Q: The target here is the bacterial antitoxin PezA, possibly only one domain of it. Its sequence is: MDMDIGSRIKKLRKELDLTQTEFAARIGSVQNTVTGYESGRRNPSAPVLSLICREFNVNEEWLREGTGEMFKAAPSSVLDALAEEYGLSNAAYVMVEKFVNLKPEAQETIFNYVREVAAAFQSGDISPTAPAAPDVDLENLTIDQKVELYRQELEREEEAAEKSEVS
The binder is a nanobody, numbered sequentially along the chain. The starting sequence is: QVQLVESGGGLVQPRGSLRLSCAASGFTFGHFSGSWYRQAPGKEREMVSTITGVEGIANYSDSVKGRFTISRDNAKNTVYLHMNSLKPEDTAVYYCNAIIGGRRPWGQGTQVTVSS
How does this design sit on the target?

A: All effects on binding here are computational predictions, not measurements. In the model, the binder gathers around the target's R26. S33 and S35 in CDR1 and N97 in CDR3 hydrogen-bond to it, and T50 in CDR2 rests against it. I99 in CDR3 covers a greasy patch of L16, L18 and F56, also touching R26. The side chain of R104, also CDR3, hydrogen-bonds to the backbone of L16 and D17, although its positive charge lies close to that of R26. In CDR2, N59 hydrogen-bonds to the backbone of A25, while T52 and G53 meet E55. F32 in CDR1 leans on N57.

Q: Trial 1 combines F27Q and F32Y in CDR1 with G101S in CDR3. Does this give the binder better affinity for the target than the working design has?

A: No, poorer affinity is predicted, so the starting design remains the working design. F27 has no steady target contact, F32 rests on N57, and G101 only grazes F56, N57 and F71. The model finds no reliable placement for the variant, so its contacts can't be read and don't explain the result.

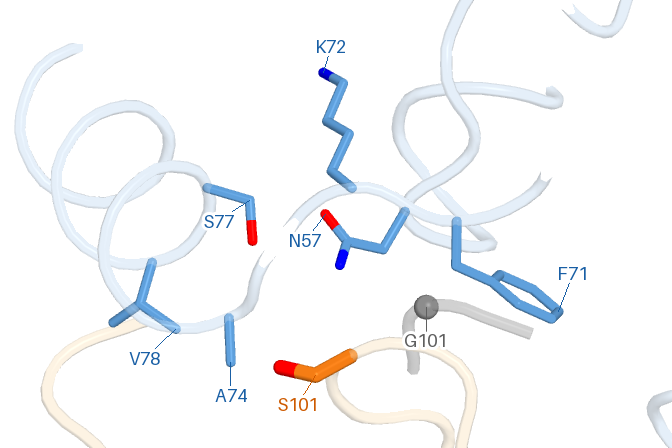
G101S in trial 1, with the old side chain gray, the new one orange, and target residues including N57, F71, K72 and A74 blue. Each close-up shows one of several predicted models, with close polar atoms joined by dashes; the text follows the consensus of the predictions, so the two can differ.

Q: Trial 2 makes S33D in CDR1, T50L in CDR2 and G101P in CDR3. Is this variant better, worse, or the same as the working design for binding the target?

A: Worse, according to the prediction, and nothing is carried forward. S33 hydrogen-bonds to R26 and T50 rests against the same residue, while G101 makes only light contact. An acid near the positive R26 might look attractive, but the variant has no dependable modelled pose, and the contacts don't show which substitution does the harm.

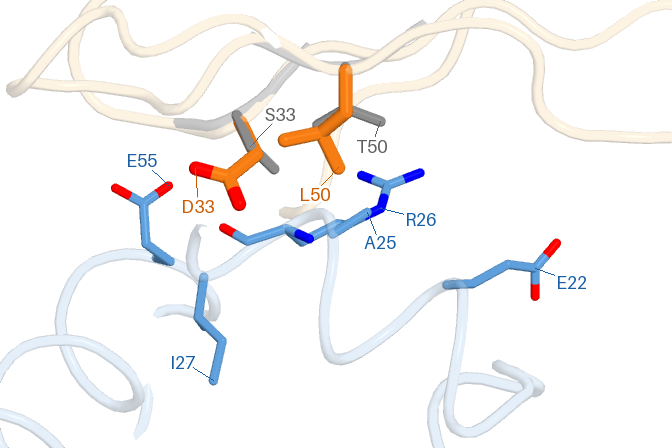
S33D and T50L from trial 2, laid onto the earlier design's pose, near target residues A25, R26 and E55.

Q: Trial 3 tests G26S and S33T in CDR1 with V54L in CDR2. Could this weaken the interaction with the target?

A: Yes, it likely weakens it, and the working design is unchanged. G26 has no steady contact, S33 hydrogen-bonds to R26, and V54 lightly touches R54 and E55. Threonine keeps serine's hydroxyl but is bulkier, so limited room beside R26 may be part of the problem. With the new pose unresolved, that stays a guess.

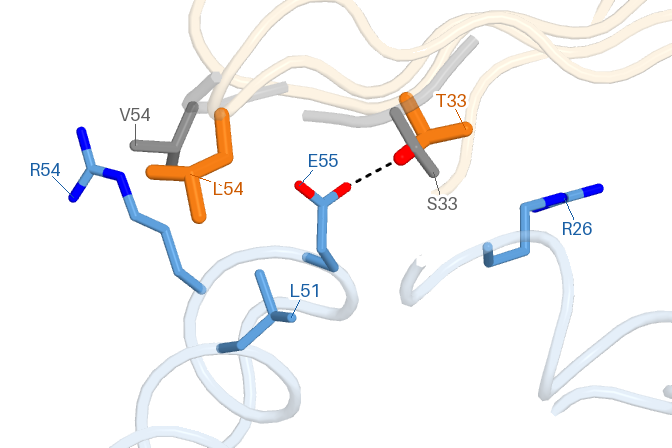
S33T and V54L in trial 3, with target residues R26, L51, R54 and E55.

Q: Trial 4 brings G26T in CDR1 together with I99V and R104W in CDR3. Does it give better affinity than the working design?

A: No, the predicted affinity is poorer, and the working design stands. I99 covers L16, L18, R26 and F56, and R104 holds the backbone of L16 and D17 while resting on L18. G26 has no steady contact to lose. Tryptophan lacks arginine's positive charge and may not replace its hydrogen bonds, but the variant's own contacts can't be resolved.

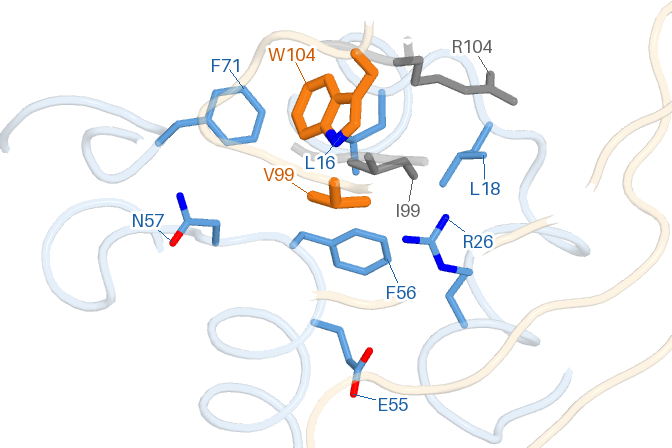
I99V and R104W in trial 4, with target residues including L16, L18, R26 and F56.

Q: Trial 5 has G30H in CDR1, T52Q in CDR2 and I99W in CDR3. Better, worse, or the same?

A: Worse, by prediction, so none of the three is kept. G30 has no steady contact, T52 rests on E55, and I99 covers the greasy patch beside R26. Valine at 99 is smaller than isoleucine and tryptophan much larger, and both appear in poorer variants. Isoleucine's size may therefore suit this patch, though each came with other substitutions.

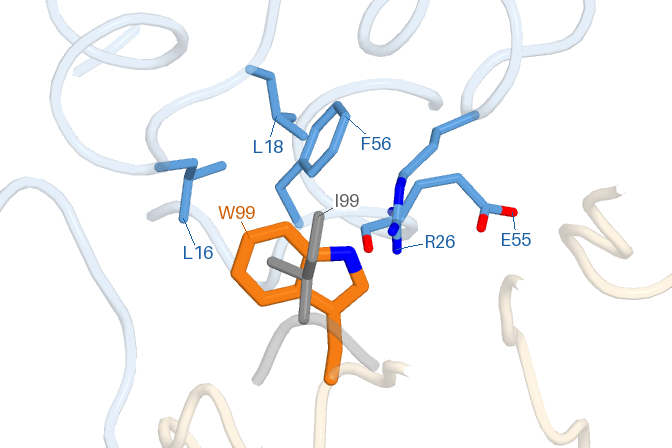
I99W from trial 5, laid onto the earlier design's pose, near target residues L16, L18, R26 and F56.

Q: Trial 6 changes two CDR2 residues, G53A and N59L. Could that weaken the interaction?

A: Unlikely; it should strengthen it, and both substitutions enter the working design. A53 keeps the backbone hydrogen bond to E55 and now also rests against it. L59 gives up N59's hydrogen bond to the backbone of A25 but lies against both A25 and R26. V54 gains contact with L51 and E55, while N97 loses its hydrogen bond to R26, and Y37 and M47 lose some contact. The added nonpolar contact may outweigh those losses, but the pair can't be separated.

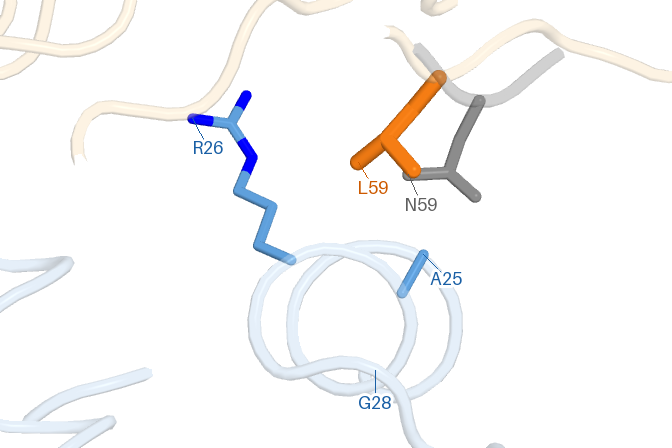
N59L in trial 6, with target residues A25, R26 and G28.

Q: On that new working design, trial 7 makes H31N in CDR1, V54I in CDR2 and R104N in CDR3. Does it improve affinity?

A: No, much poorer affinity is predicted, and the working design stays put. H31 only brushes N57. V54 rests on L51, R54 and E55 and makes a backbone hydrogen bond to E55, while R104 still holds the backbone of L16 and D17. Asparagine relieves the like charge near R26, but it is shorter than arginine and may not reach the same partners. The variant's pose is too uncertain to confirm this.

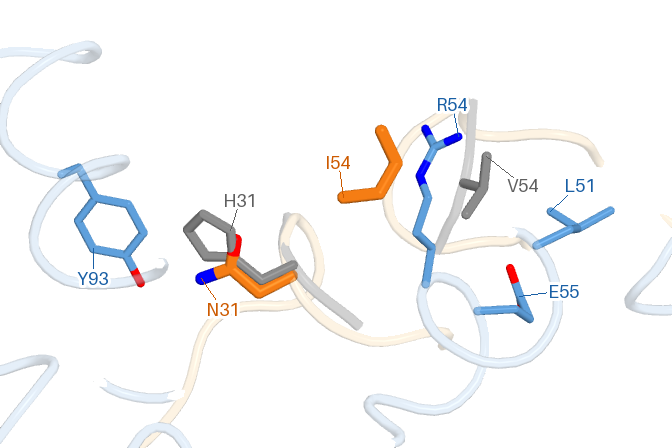
H31N and V54I from trial 7, laid onto the earlier design's pose, near target residues L51, R54, E55 and Y93.

Q: Trial 8 pairs S33R in CDR1 with L59W in CDR2 and R104Y in CDR3. Is it better, worse, or the same?

A: Far worse, the model predicts, and nothing carries over. S33 hydrogen-bonds to R26, L59 rests on A25 and R26, and R104 anchors to the backbone of L16 and D17. Arginine at 33 may repel the like-charged R26, but the acid S33D also sat in a poorer variant, so charge alone can't account for this position. No trustworthy new contacts are available.

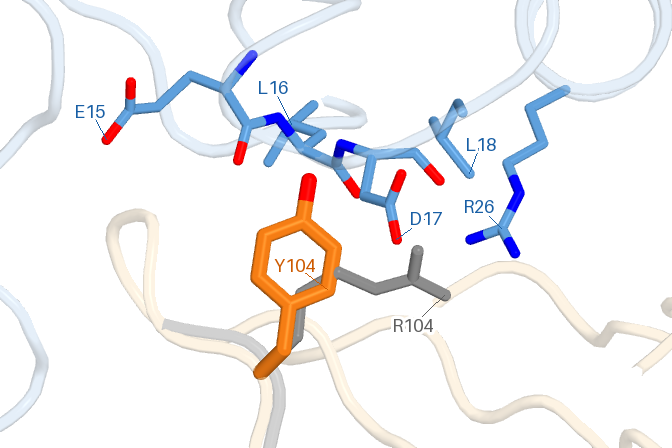
R104Y from trial 8, laid onto the earlier design's pose, near target residues L16, D17, L18 and R26.

Q: Trial 9 makes H31V and S35Y in CDR1 and G102W in CDR3. Could this weaken the interaction?

A: Yes, it likely weakens it greatly, so the working design is kept. H31 and G102 only graze the target, at N57 and F71, but S35 hydrogen-bonds to R26. Tyrosine also has a hydroxyl, yet it is far larger than serine and may not fit there. The model offers no settled pose to test that, and G102W may share the blame.

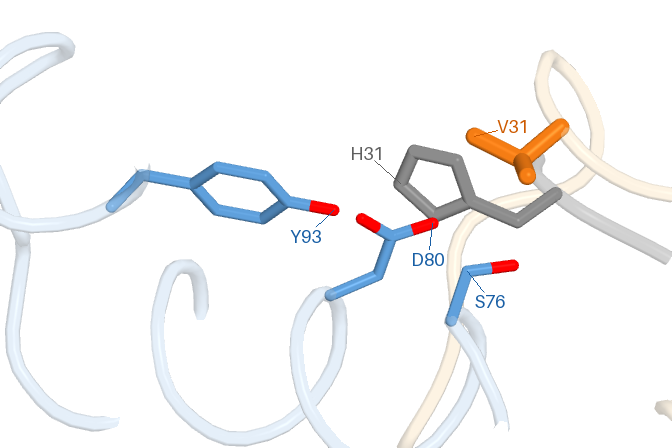
H31V in trial 9, with target residues S76, D80 and Y93.

Q: Trial 10 has only H31G in CDR1 and G101S in CDR3. Does it bind better than the working design?

A: No, its predicted affinity is poorer, and neither substitution is adopted. This time the contacts can be read, and the binder has shifted. G31 has no steady contact, and S101 only skims N57 and P75. F29 gains P75, I99 gains R26 and R104 gains L18. Against that, F32 loses N57, A53 loses its side-chain contact with E55, and L59 loses R26. Those losses may outweigh the gains.

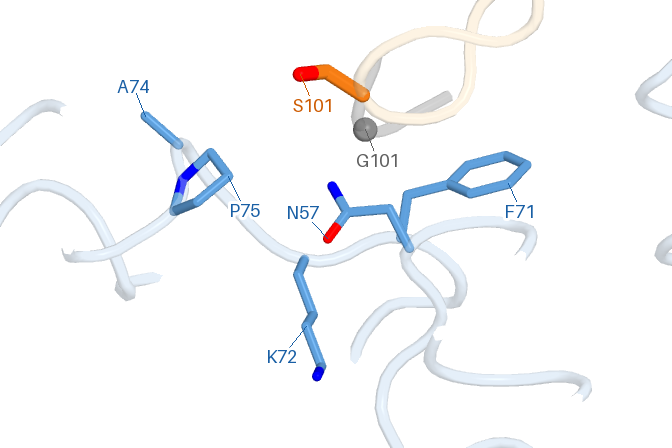
G101S in trial 10, with target residues including N57, F71, K72 and P75.

Q: Trial 11 uses H31G and G101S again, now with F32Y in CDR1. Better, worse, or the same?

A: Better, by prediction, and all three join the working design. Y32 still rests on N57, though F32's contact with P75 goes. The side chain of S101 now hydrogen-bonds to the backbone of K72, and the residue also touches A74. G31 has no steady contact. Since trial 10 lacks only F32Y, that substitution makes the difference in this setting, perhaps because tyrosine's hydroxyl suits the polar surroundings of N57.

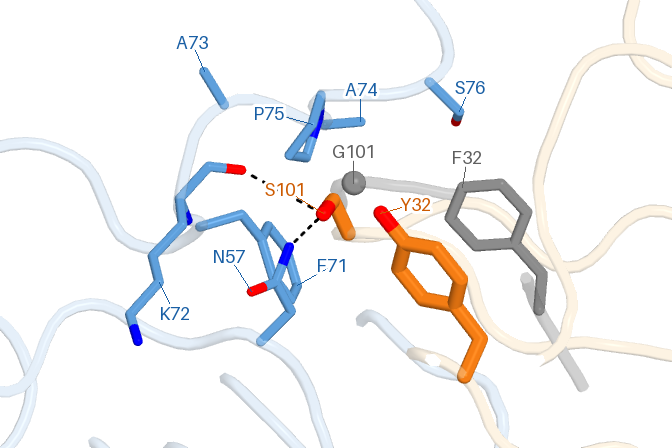
F32Y and G101S in trial 11, with target residues including N57, K72, A74 and P75.

Q: Trial 12 adds F27Q, F29L and G30S, all in CDR1. Could they weaken the interaction?

A: Unlikely; they are expected to strengthen it, and all three are carried forward. F27 only grazes S76, D80 and Y93, whereas Q27 hydrogen-bonds to S76, a sensible match of polar partners. Positions 29 and 30 have no steady contact before or after. Elsewhere, T52 regains E55 and S101 loses A74. The three arrive together, so Q27 can't claim the whole gain.

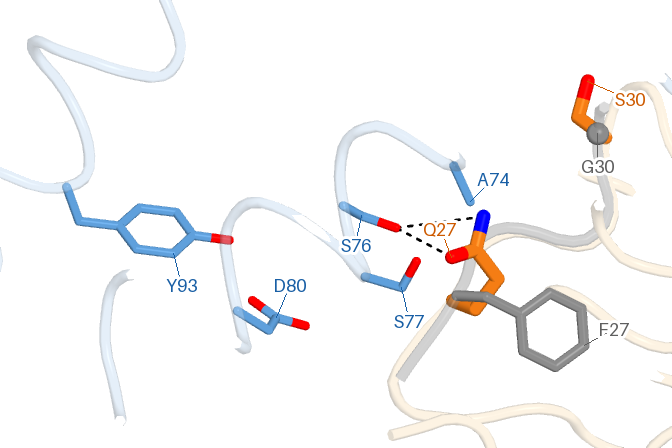
F27Q and G30S in trial 12, with target residues including S76, D80 and Y93.

Q: Trial 13 makes G26L and Y32L in CDR1 and R104H in CDR3. Does it beat the working design?

A: No, far poorer affinity is predicted, and the working design holds. G26 only skims S76, but Y32 rests on N57 and R104 secures the backbone of L16 and D17. Leucine has no polar group to offer N57, and histidine is shorter than arginine, so either could cost binding. The unresolved pose leaves the cause open.

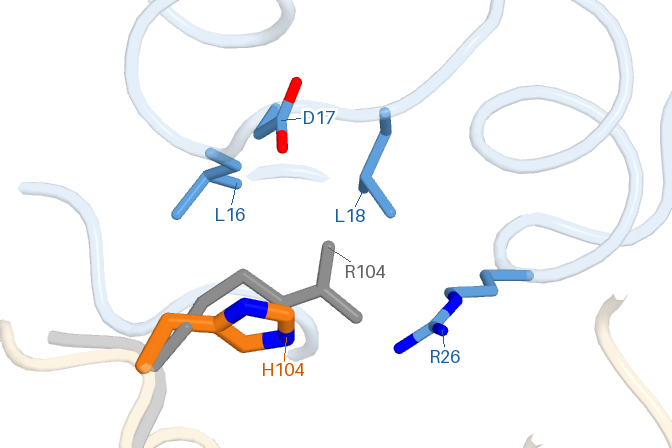
R104H from trial 13, laid onto the earlier design's pose, near target residues L16, D17, L18 and R26.

Q: Trial 14 combines S35W in CDR1, V54W in CDR2 and S101N in CDR3. Better, worse, or the same?

A: Much worse, according to the model, so all three are dropped. S35 hydrogen-bonds to R26, V54 rests on L51, R54 and E55, and S101 holds the backbone of K72. Tryptophan is much larger than serine or valine, and crowding is a plausible cause, but no reliable pose shows it.

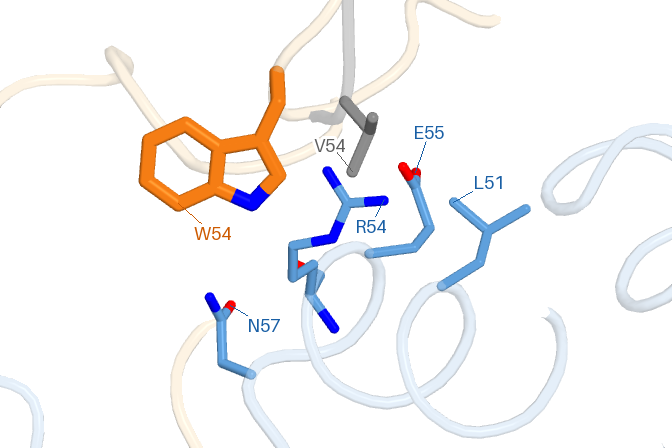
V54W from trial 14, laid onto the earlier design's pose, near target residues L51, R54 and E55.

Q: Trial 15 makes S35I in CDR1 and L59P in CDR2. Could this weaken the interaction?

A: Yes, it likely weakens it severely, and the working design is unchanged. S35 hydrogen-bonds to R26, and L59 rests on A25 and R26. Isoleucine's side chain cannot form a hydrogen bond, so that link to R26 is probably lost. What L59P contributes can't be told apart.

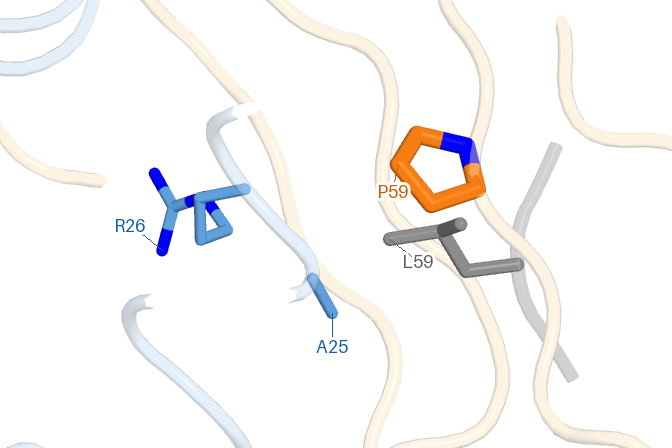
L59P in trial 15, with target residues A25 and R26.

Q: Which design is best overall, and how does it differ from the start?

A: The design from trial 12 is best, and it is predicted to bind far better than the start. It carries F27Q, F29L, G30S, H31G, F32Y, G53A, N59L and G101S. Its modelled interface is only moderately confident. The sequence is: QVQLVESGGGLVQPRGSLRLSCAASGQTLSGYSGSWYRQAPGKEREMVSTITAVEGIALYSDSVKGRFTISRDNAKNTVYLHMNSLKPEDTAVYYCNAIISGRRPWGQGTQVTVSS

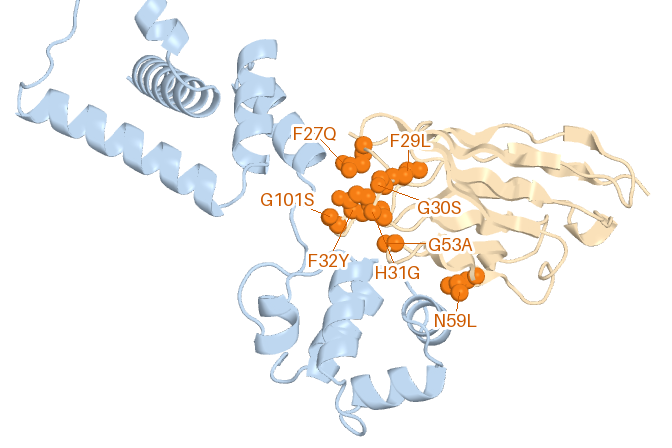
The whole final complex, with the target pale blue, the binder pale orange, and side chains that differ from the start as orange spheres.

Q: What does this target want from a binder?

A: The predictions favor small polar residues facing R26: serine at 33 and 35, where every replacement tried sits in a poorer variant. They favor arginine at 104, reaching the backbone of L16 and D17; tryptophan, asparagine, tyrosine and histidine all accompany losses, despite arginine's like charge near R26. Mid-sized nonpolar residues look best at 99, beside F56, at 54, against L51, R54 and E55, and at 59, against A25 and R26. Alanine at 53 and threonine at 52 suit E55.

Around the edge, polar side chains seem useful: tyrosine at 32 by N57, glutamine at 27 by S76, and serine at 101 by the backbone of K72. These depend on context, since all three also appear together in the poorer trial 1. What to avoid is bulk at 35, 54 or 59, and any trade of R104. Most of these substitutions were tried in groups, so the lessons are leads rather than proven rules, and whether any of these designs really binds is unknown.